User: What is the target, and where does the nanobody sit on it?

Target: MTQLIEALRATATRWRAGNQEHPGGVVLVWEGEVYGWKNELRDPESERPGTYAVDKAGVVFKAEGGDNYNGAKAWVAVDPDGR

Starting nanobody, numbered sequentially along the chain: QVQLQESGGGLVQAGGSLTLSCAVSGLTSDDYTIGWFRQAPGKEREFVAAIYLKDGDVYYTDSVKGRFTISRDNAKNTVFLQMNSLKPEDTAVYYCAAGQQKRYWPLMSAEYYDYWGQGTQVTVSS

This is the structural model for those sequences.
Amino acid sequence: MTQLIEALRATATRWRAGNQEHPGGVVLVWEGEVYGWKNELRDPESERPGTYAVDKAGVVFKAEGGDNYNGAKAWVAVDPDGR
Amino acid sequence: QVQLQESGGGLVQAGGSLTLSCAVSGLTSDDYTIGWFRQAPGKEREFVAAIYLKDGDVYYTDSVKGRFTISRDNAKNTVFLQMNSLKPEDTAVYYCAAGQQKRYWPLMSAEYYDYWGQGTQVTVSS
């Protein structure tokens, strides 16, 4: 729970340090590995449910709803102290 | 008709850099993903990187993380793959491809892409 959030933040920070051509936005993480980047948090339907997005401030979002064929329905902020 | 032409391949020493270009013509909208794939002898084509032309969203395979950058010059309809810190395992024929975009998933599949270039050889010597 909290360890997952911290791991996602660390992974995103390390990726951003090596990929400065893609500033800001959100870093996309699937099963602990960075696979993409968007210039802002948007278009959940382009991603698989269960994908994480990490913004520059370290806020973690999860792609929720939908299915693998249609993509996700929403980006939902992950609360490290709650659900 | 969408047409794609790769250029920029060649022979380079390990640790070196190359920039591949994909000239794209025939687009009637910006609702396309342009992807780079590569194929080494005896292996399946594998996904390398992709860019969604409308918004500039980018995607990379794990094996190129931190080393390759995909970008687009909108004024010239060209997509670039900047390859740095090249390794012998990067040796392959590199293809650019275009697919109609409603979803990026699964953008790692060659089946997603309807139009393909002829390929350009990249050889990385040790």

Advisor: The target is the antirestriction protein ArdR from Pseudomonadota. The site centres on a strand containing its Tyr35, Trp37 and Lys38, with His22, Arg42, Ser46, Glu47 and the Asn68 loop nearby. Every structure and outcome here is computed, with no assay behind it.

User: Round one is V58T+R103L. Is predicted binding up, down or flat?

Advisor: Far down. Binder Val58, in CDR2, packs against target His22 and Trp37 and pairs its backbone with Trp37. Binder Arg103, in CDR3, hydrogen-bonds to the backbone of target Tyr69. The variant has no reliable pose, and this round cannot separate the two substitutions.

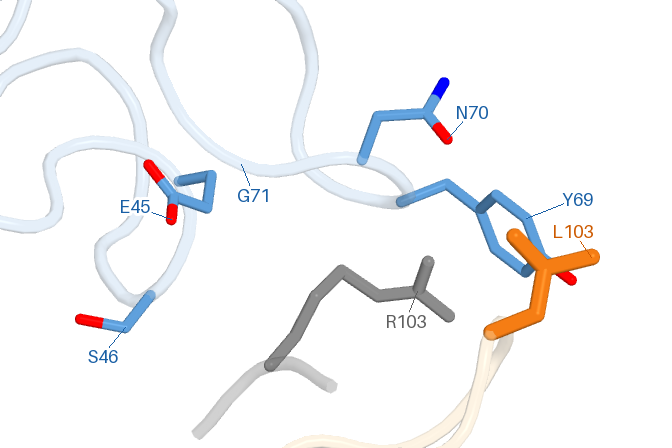
R103L, laid onto the earlier pose near target Ser46, Tyr69 and Asn70, with the old side chain gray, the new orange and target residues blue. In every panel, a dashed line is a polar contact in that particular model; a bond that most other predictions lack is treated as absent in the text.

User: Is the interaction likely to be reinforced by Y112L?

Advisor: Yes, likely reinforced, and this becomes the parent sequence. Neither tyrosine nor leucine at this CDR3 position keeps steady contact with the target, so contacts don't explain the gain.

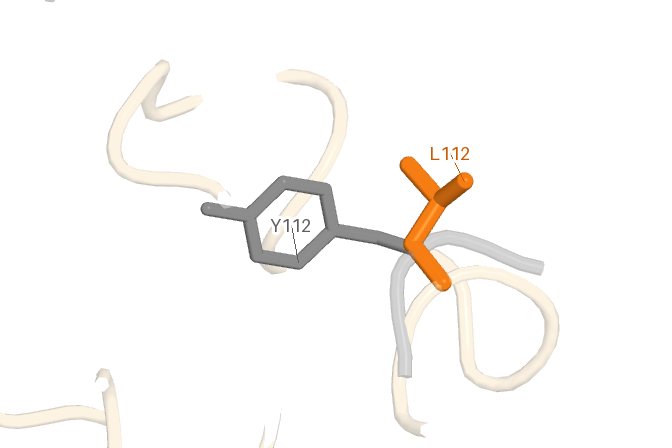
Y112L, with no target residue close enough to draw.

User: Would D57E+V58L outcompete the parent sequence?

Advisor: No, it is predicted to lose heavily. Binder Asp57, in CDR2, forms salt bridges with target Lys38 and Arg42. Glutamate keeps the charge and leucine stays hydrophobic, but both are longer, and the model cannot confidently place the variant.

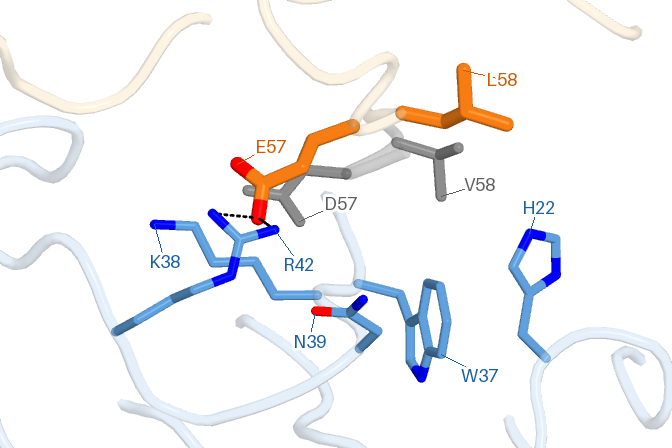
D57E+V58L near target His22, Trp37, Lys38 and Arg42.

User: Up, down or flat after V58Y?

Advisor: Sharply down in the prediction, with no dependable pose. A large ring probably cannot fit where valine nestles against target His22 and Trp37.

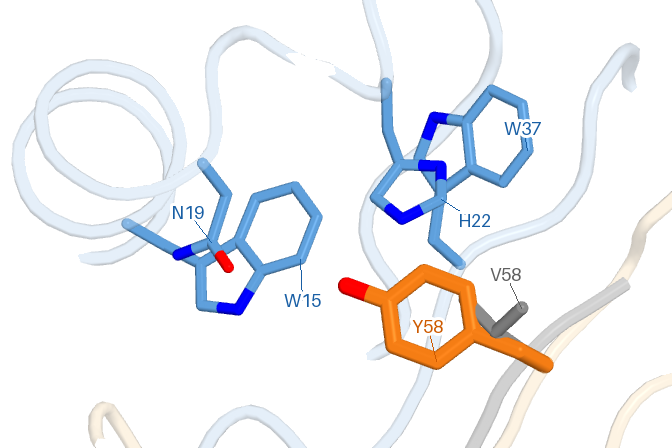
V58Y near target Trp15, His22 and Trp37.

User: Is R103T likely to strengthen the interaction?

Advisor: No, it likely undermines it. In the parent sequence, binder Arg103 lies against target Ser46 and Asn70 and hydrogen-bonds to the Tyr69 backbone. Threonine only grazes Ser46, apparently lacking the reach, and several framework contacts shift too.

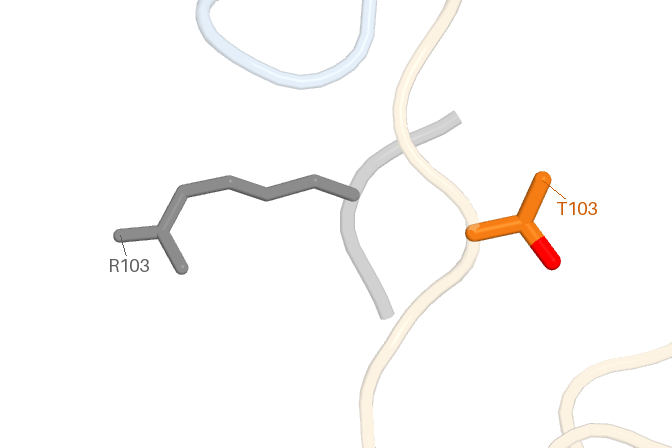
R103T, with the old binder laid onto the new pose and no target residue close enough to draw.

User: Would V58T alone beat the parent sequence?

Advisor: No, it would plausibly lose by a wide margin, and no credible pose emerges. Threonine has nearly valine's shape but trades a methyl for a hydroxyl, suggesting that the rings of target His22 and Trp37 prefer a nonpolar partner.

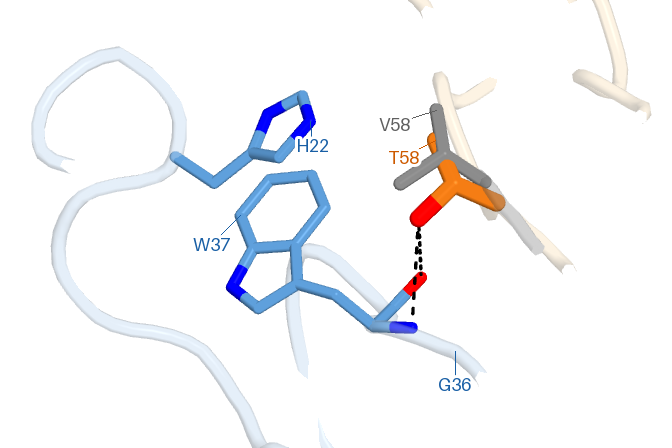
V58T near target His22, Gly36 and Trp37.

User: Which way does predicted binding move with D57L+Y104R?

Advisor: Steeply down, leaving the pose uncertain. Leucine cannot form binder Asp57's salt bridges, and arginine replaces the CDR3 ring that rests on target Tyr35. Either change could be responsible.

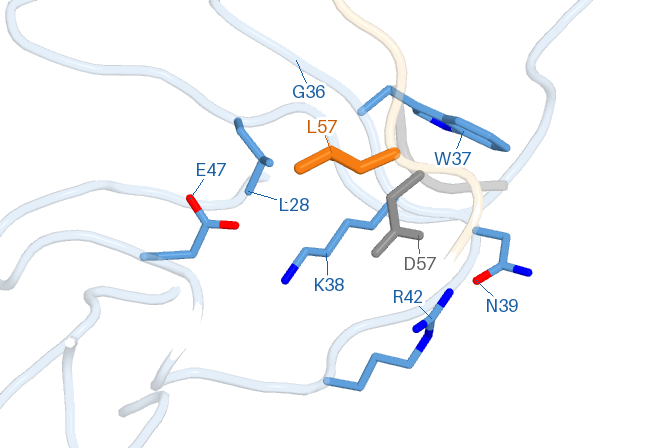
D57L near target Trp37, Lys38 and Arg42.

User: Is D57T likely to reinforce the interaction?

Advisor: No, it likely undermines it severely, with no trustworthy pose. This isolates binder position 57: threonine is small and polar but neutral, so the charge pairing with target Lys38 and Arg42 probably matters.

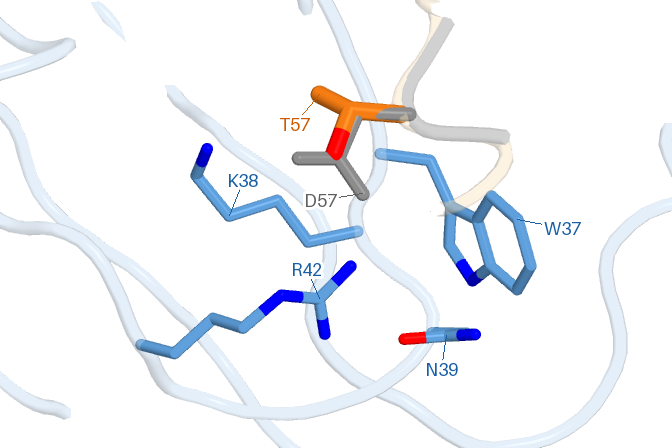
D57T near target Lys38, Asn39 and Arg42.

User: Would D57G+V58I outcompete the parent sequence?

Advisor: No, it is expected to fall far behind, and its placement is unresolved. Glycine removes the carboxylate facing target Lys38 and Arg42, while isoleucine adds bulk beside Trp37. Their separate effects are unknown.

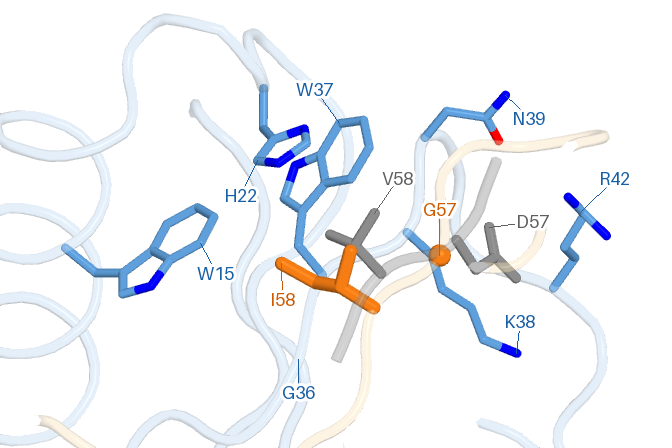
D57G+V58I near target His22, Trp37, Lys38 and Arg42.

User: Up, down or flat after D55Y+Y104S?

Advisor: Far up in the prediction, making this the parent sequence. In CDR2, binder Tyr55 keeps the packing on target Arg42 and the backbone hydrogen bond to Asn39. It gives up a salt bridge with Arg42 but no longer puts a negative charge near target Asp43.

Binder Ser104 loses the packing on target Tyr35, keeps the backbone pairing with Ser46, and adds hydrogen bonds to Ser46's backbone and to Glu47. Binder Trp105 now also rests on Ser46. Either substitution, or both, could supply the gain.

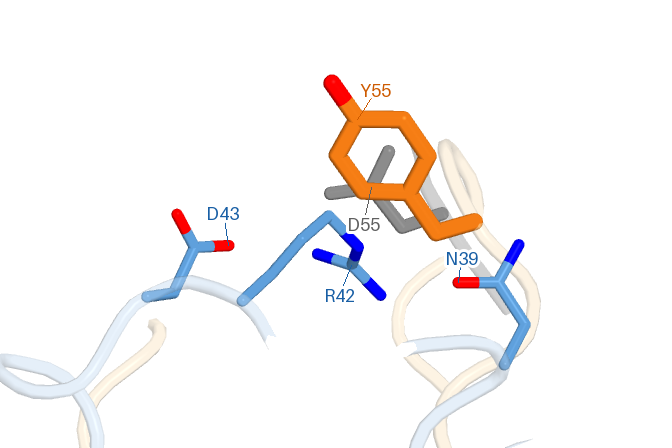
D55Y near target Asn39, Arg42 and Asp43.

User: Is the interaction likely to be reinforced by G56K?

Advisor: No, likely weakened. Glycine and lysine both just brush target Trp37, but binder Tyr55 loses its backbone hydrogen bond to target Asn39. The long, charged side chain may unsettle CDR2.

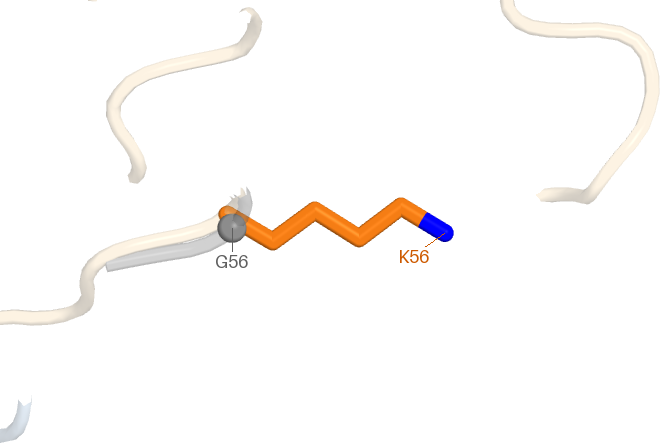
G56K, with no target residue near enough to show.

User: Would V58M win against the parent sequence?

Advisor: No, plausibly it would lose. Methionine retains valine's contacts with target His22 and Trp37, but binder Tyr55 and Tyr60 lose hydrogen bonds to target Asn39 and His22, respectively. The longer side chain may nudge its neighbours out of place.

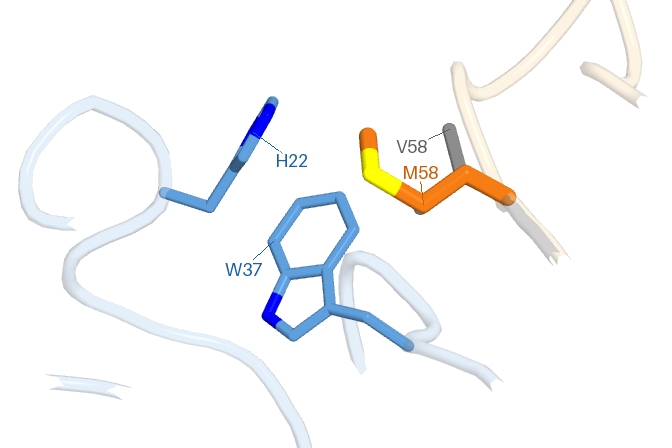
V58M near target His22 and Trp37.

User: Is predicted binding up, down or flat with D57H+V58A?

Advisor: Far down, with no settled pose. Histidine lacks the negative charge that pairs with target Lys38 and Arg42, and alanine offers less surface to His22 and Trp37. Both may contribute.

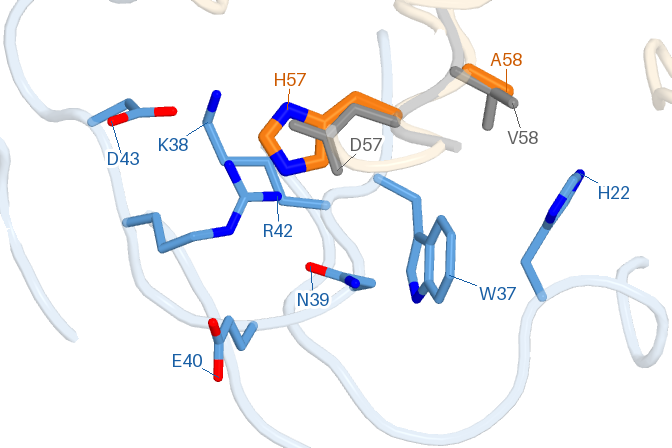
D57H+V58A, laid onto the earlier pose near target His22, Trp37, Lys38 and Arg42.

User: Is Y59H likely to strengthen the interaction?

Advisor: No, it likely weakens it greatly. Binder Tyr59, in CDR2, lies against target Tyr35 and hydrogen-bonds to Lys38 and Glu47. Histidine keeps the packing but loses both bonds, probably because it falls short of where the tyrosine hydroxyl reaches.

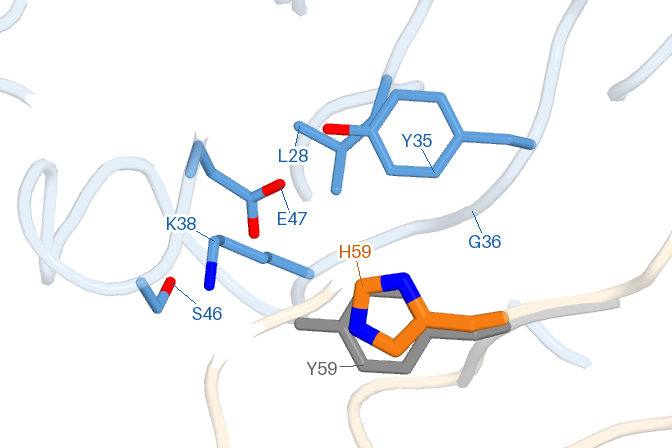
Y59H near target Tyr35, Lys38 and Glu47.

User: Would P106L outcompete the parent sequence?

Advisor: Yes, plausibly it would, so it becomes the parent sequence. Neither residue makes lasting target contact. Removing proline might free CDR3 to settle differently, but the contacts don't establish a cause.

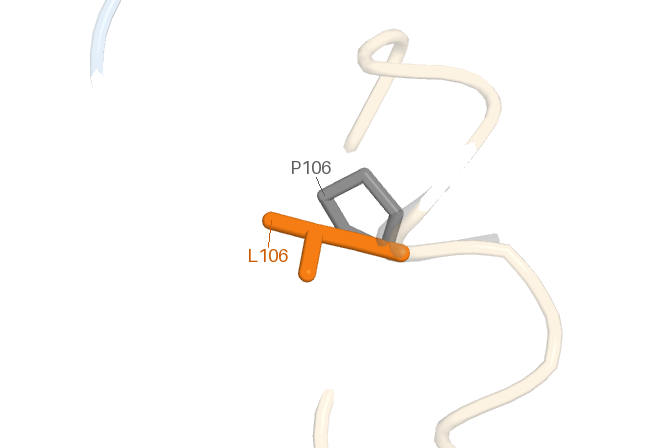
P106L, with no target residue within drawing range.

User: Up, down or flat after S104Y?

Advisor: Predicted down. Restoring tyrosine recovers the packing on target Tyr35 but sacrifices serine's extra hydrogen bonds to Ser46 and Glu47, and binder Trp105 loses its hold on target Asn68. This single change suggests serine contributed to the gain from D55Y+Y104S.

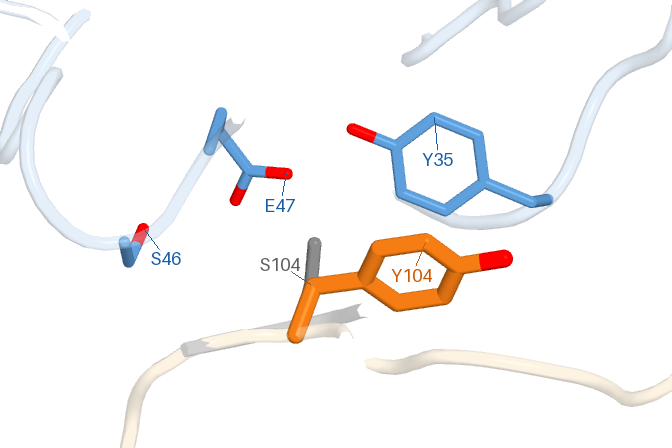
S104Y near target Tyr35, Ser46 and Glu47.

User: Is the interaction likely to be reinforced by Y55W?

Advisor: No, likely left as is, and the parent sequence keeps tyrosine. Tryptophan makes the same backbone hydrogen bond to target Asn39 and also packs on Arg42, so either ring seems to serve.

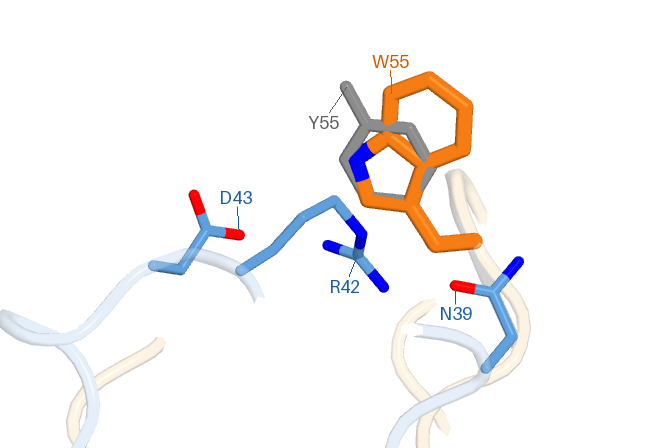
Y55W near target Asn39, Arg42 and Asp43.

User: Would V58S+S104Y beat the parent sequence?

Advisor: No, it is predicted to lose badly. Binder Ser58 keeps the backbone pairing with target Trp37 and gains a hydrogen bond to His22, but no longer packs on Trp37. Binder Tyr104 again forfeits serine's bonds, and framework Lys65 loses its salt bridge with target Glu33. The drop exceeds that of S104Y alone, suggesting V58S adds a cost.

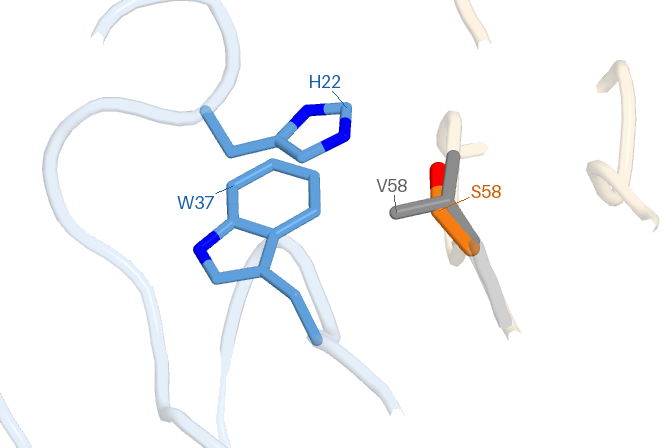
V58S near target His22 and Trp37.

User: Up, down or flat after G56A?

Advisor: Predicted flat, so glycine stays. Alanine likewise only skims target Trp37, and although binder Tyr59 loses its packing on target Leu28, a methyl seems tolerable here.

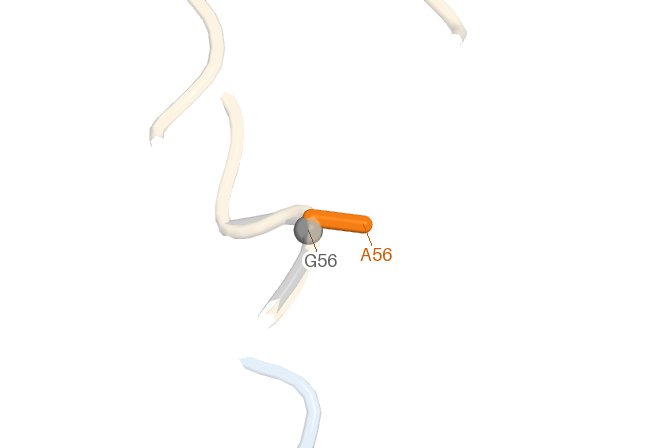
G56A, with no target residue close enough to draw.

User: Which design comes out best, and what does this target want?

Advisor: The best carries D55Y+Y104S+P106L+Y112L, with a confidently modelled interface and predicted binding far better than at the start.

Final nanobody: QVQLQESGGGLVQAGGSLTLSCAVSGLTSDDYTIGWFRQAPGKEREFVAAIYLKYGDVYYTDSVKGRFTISRDNAKNTVFLQMNSLKPEDTAVYYCAAGQQKRSWLLMSAELYDYWGQGTQVTVSS

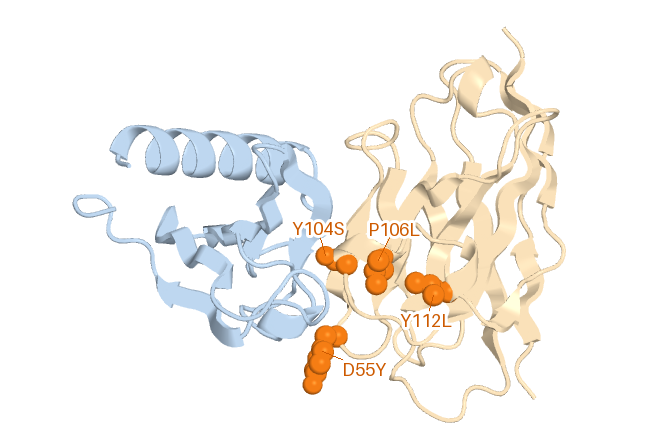
The whole final complex, with the target pale blue, the binder pale orange and side chains that differ from the start as orange spheres.

The predictions favor keeping the CDR2 core: aspartate at 57 for target Lys38 and Arg42, compact nonpolar valine at 58 against target His22 and Trp37, and tyrosine at 59 to reach target Lys38 and Glu47. Binder position 55 accepts tyrosine or tryptophan against target Arg42, and 56 suits glycine or alanine.

In CDR3 they favor long-reaching arginine at 103 for the target's Tyr69 backbone, and serine at 104 to hydrogen-bond with target Ser46 and Glu47. Leucines at 106 and 112 help without steady contact. Binder Trp105, on the target's Asn68 loop, and framework Tyr60 and Lys65 also carry the interface, though no round varies them.

The predictions argue against losing the charge at binder position 57, polar or larger residues at 58, lysine at 56, histidine at 59, threonine at 103 and tyrosine at 104.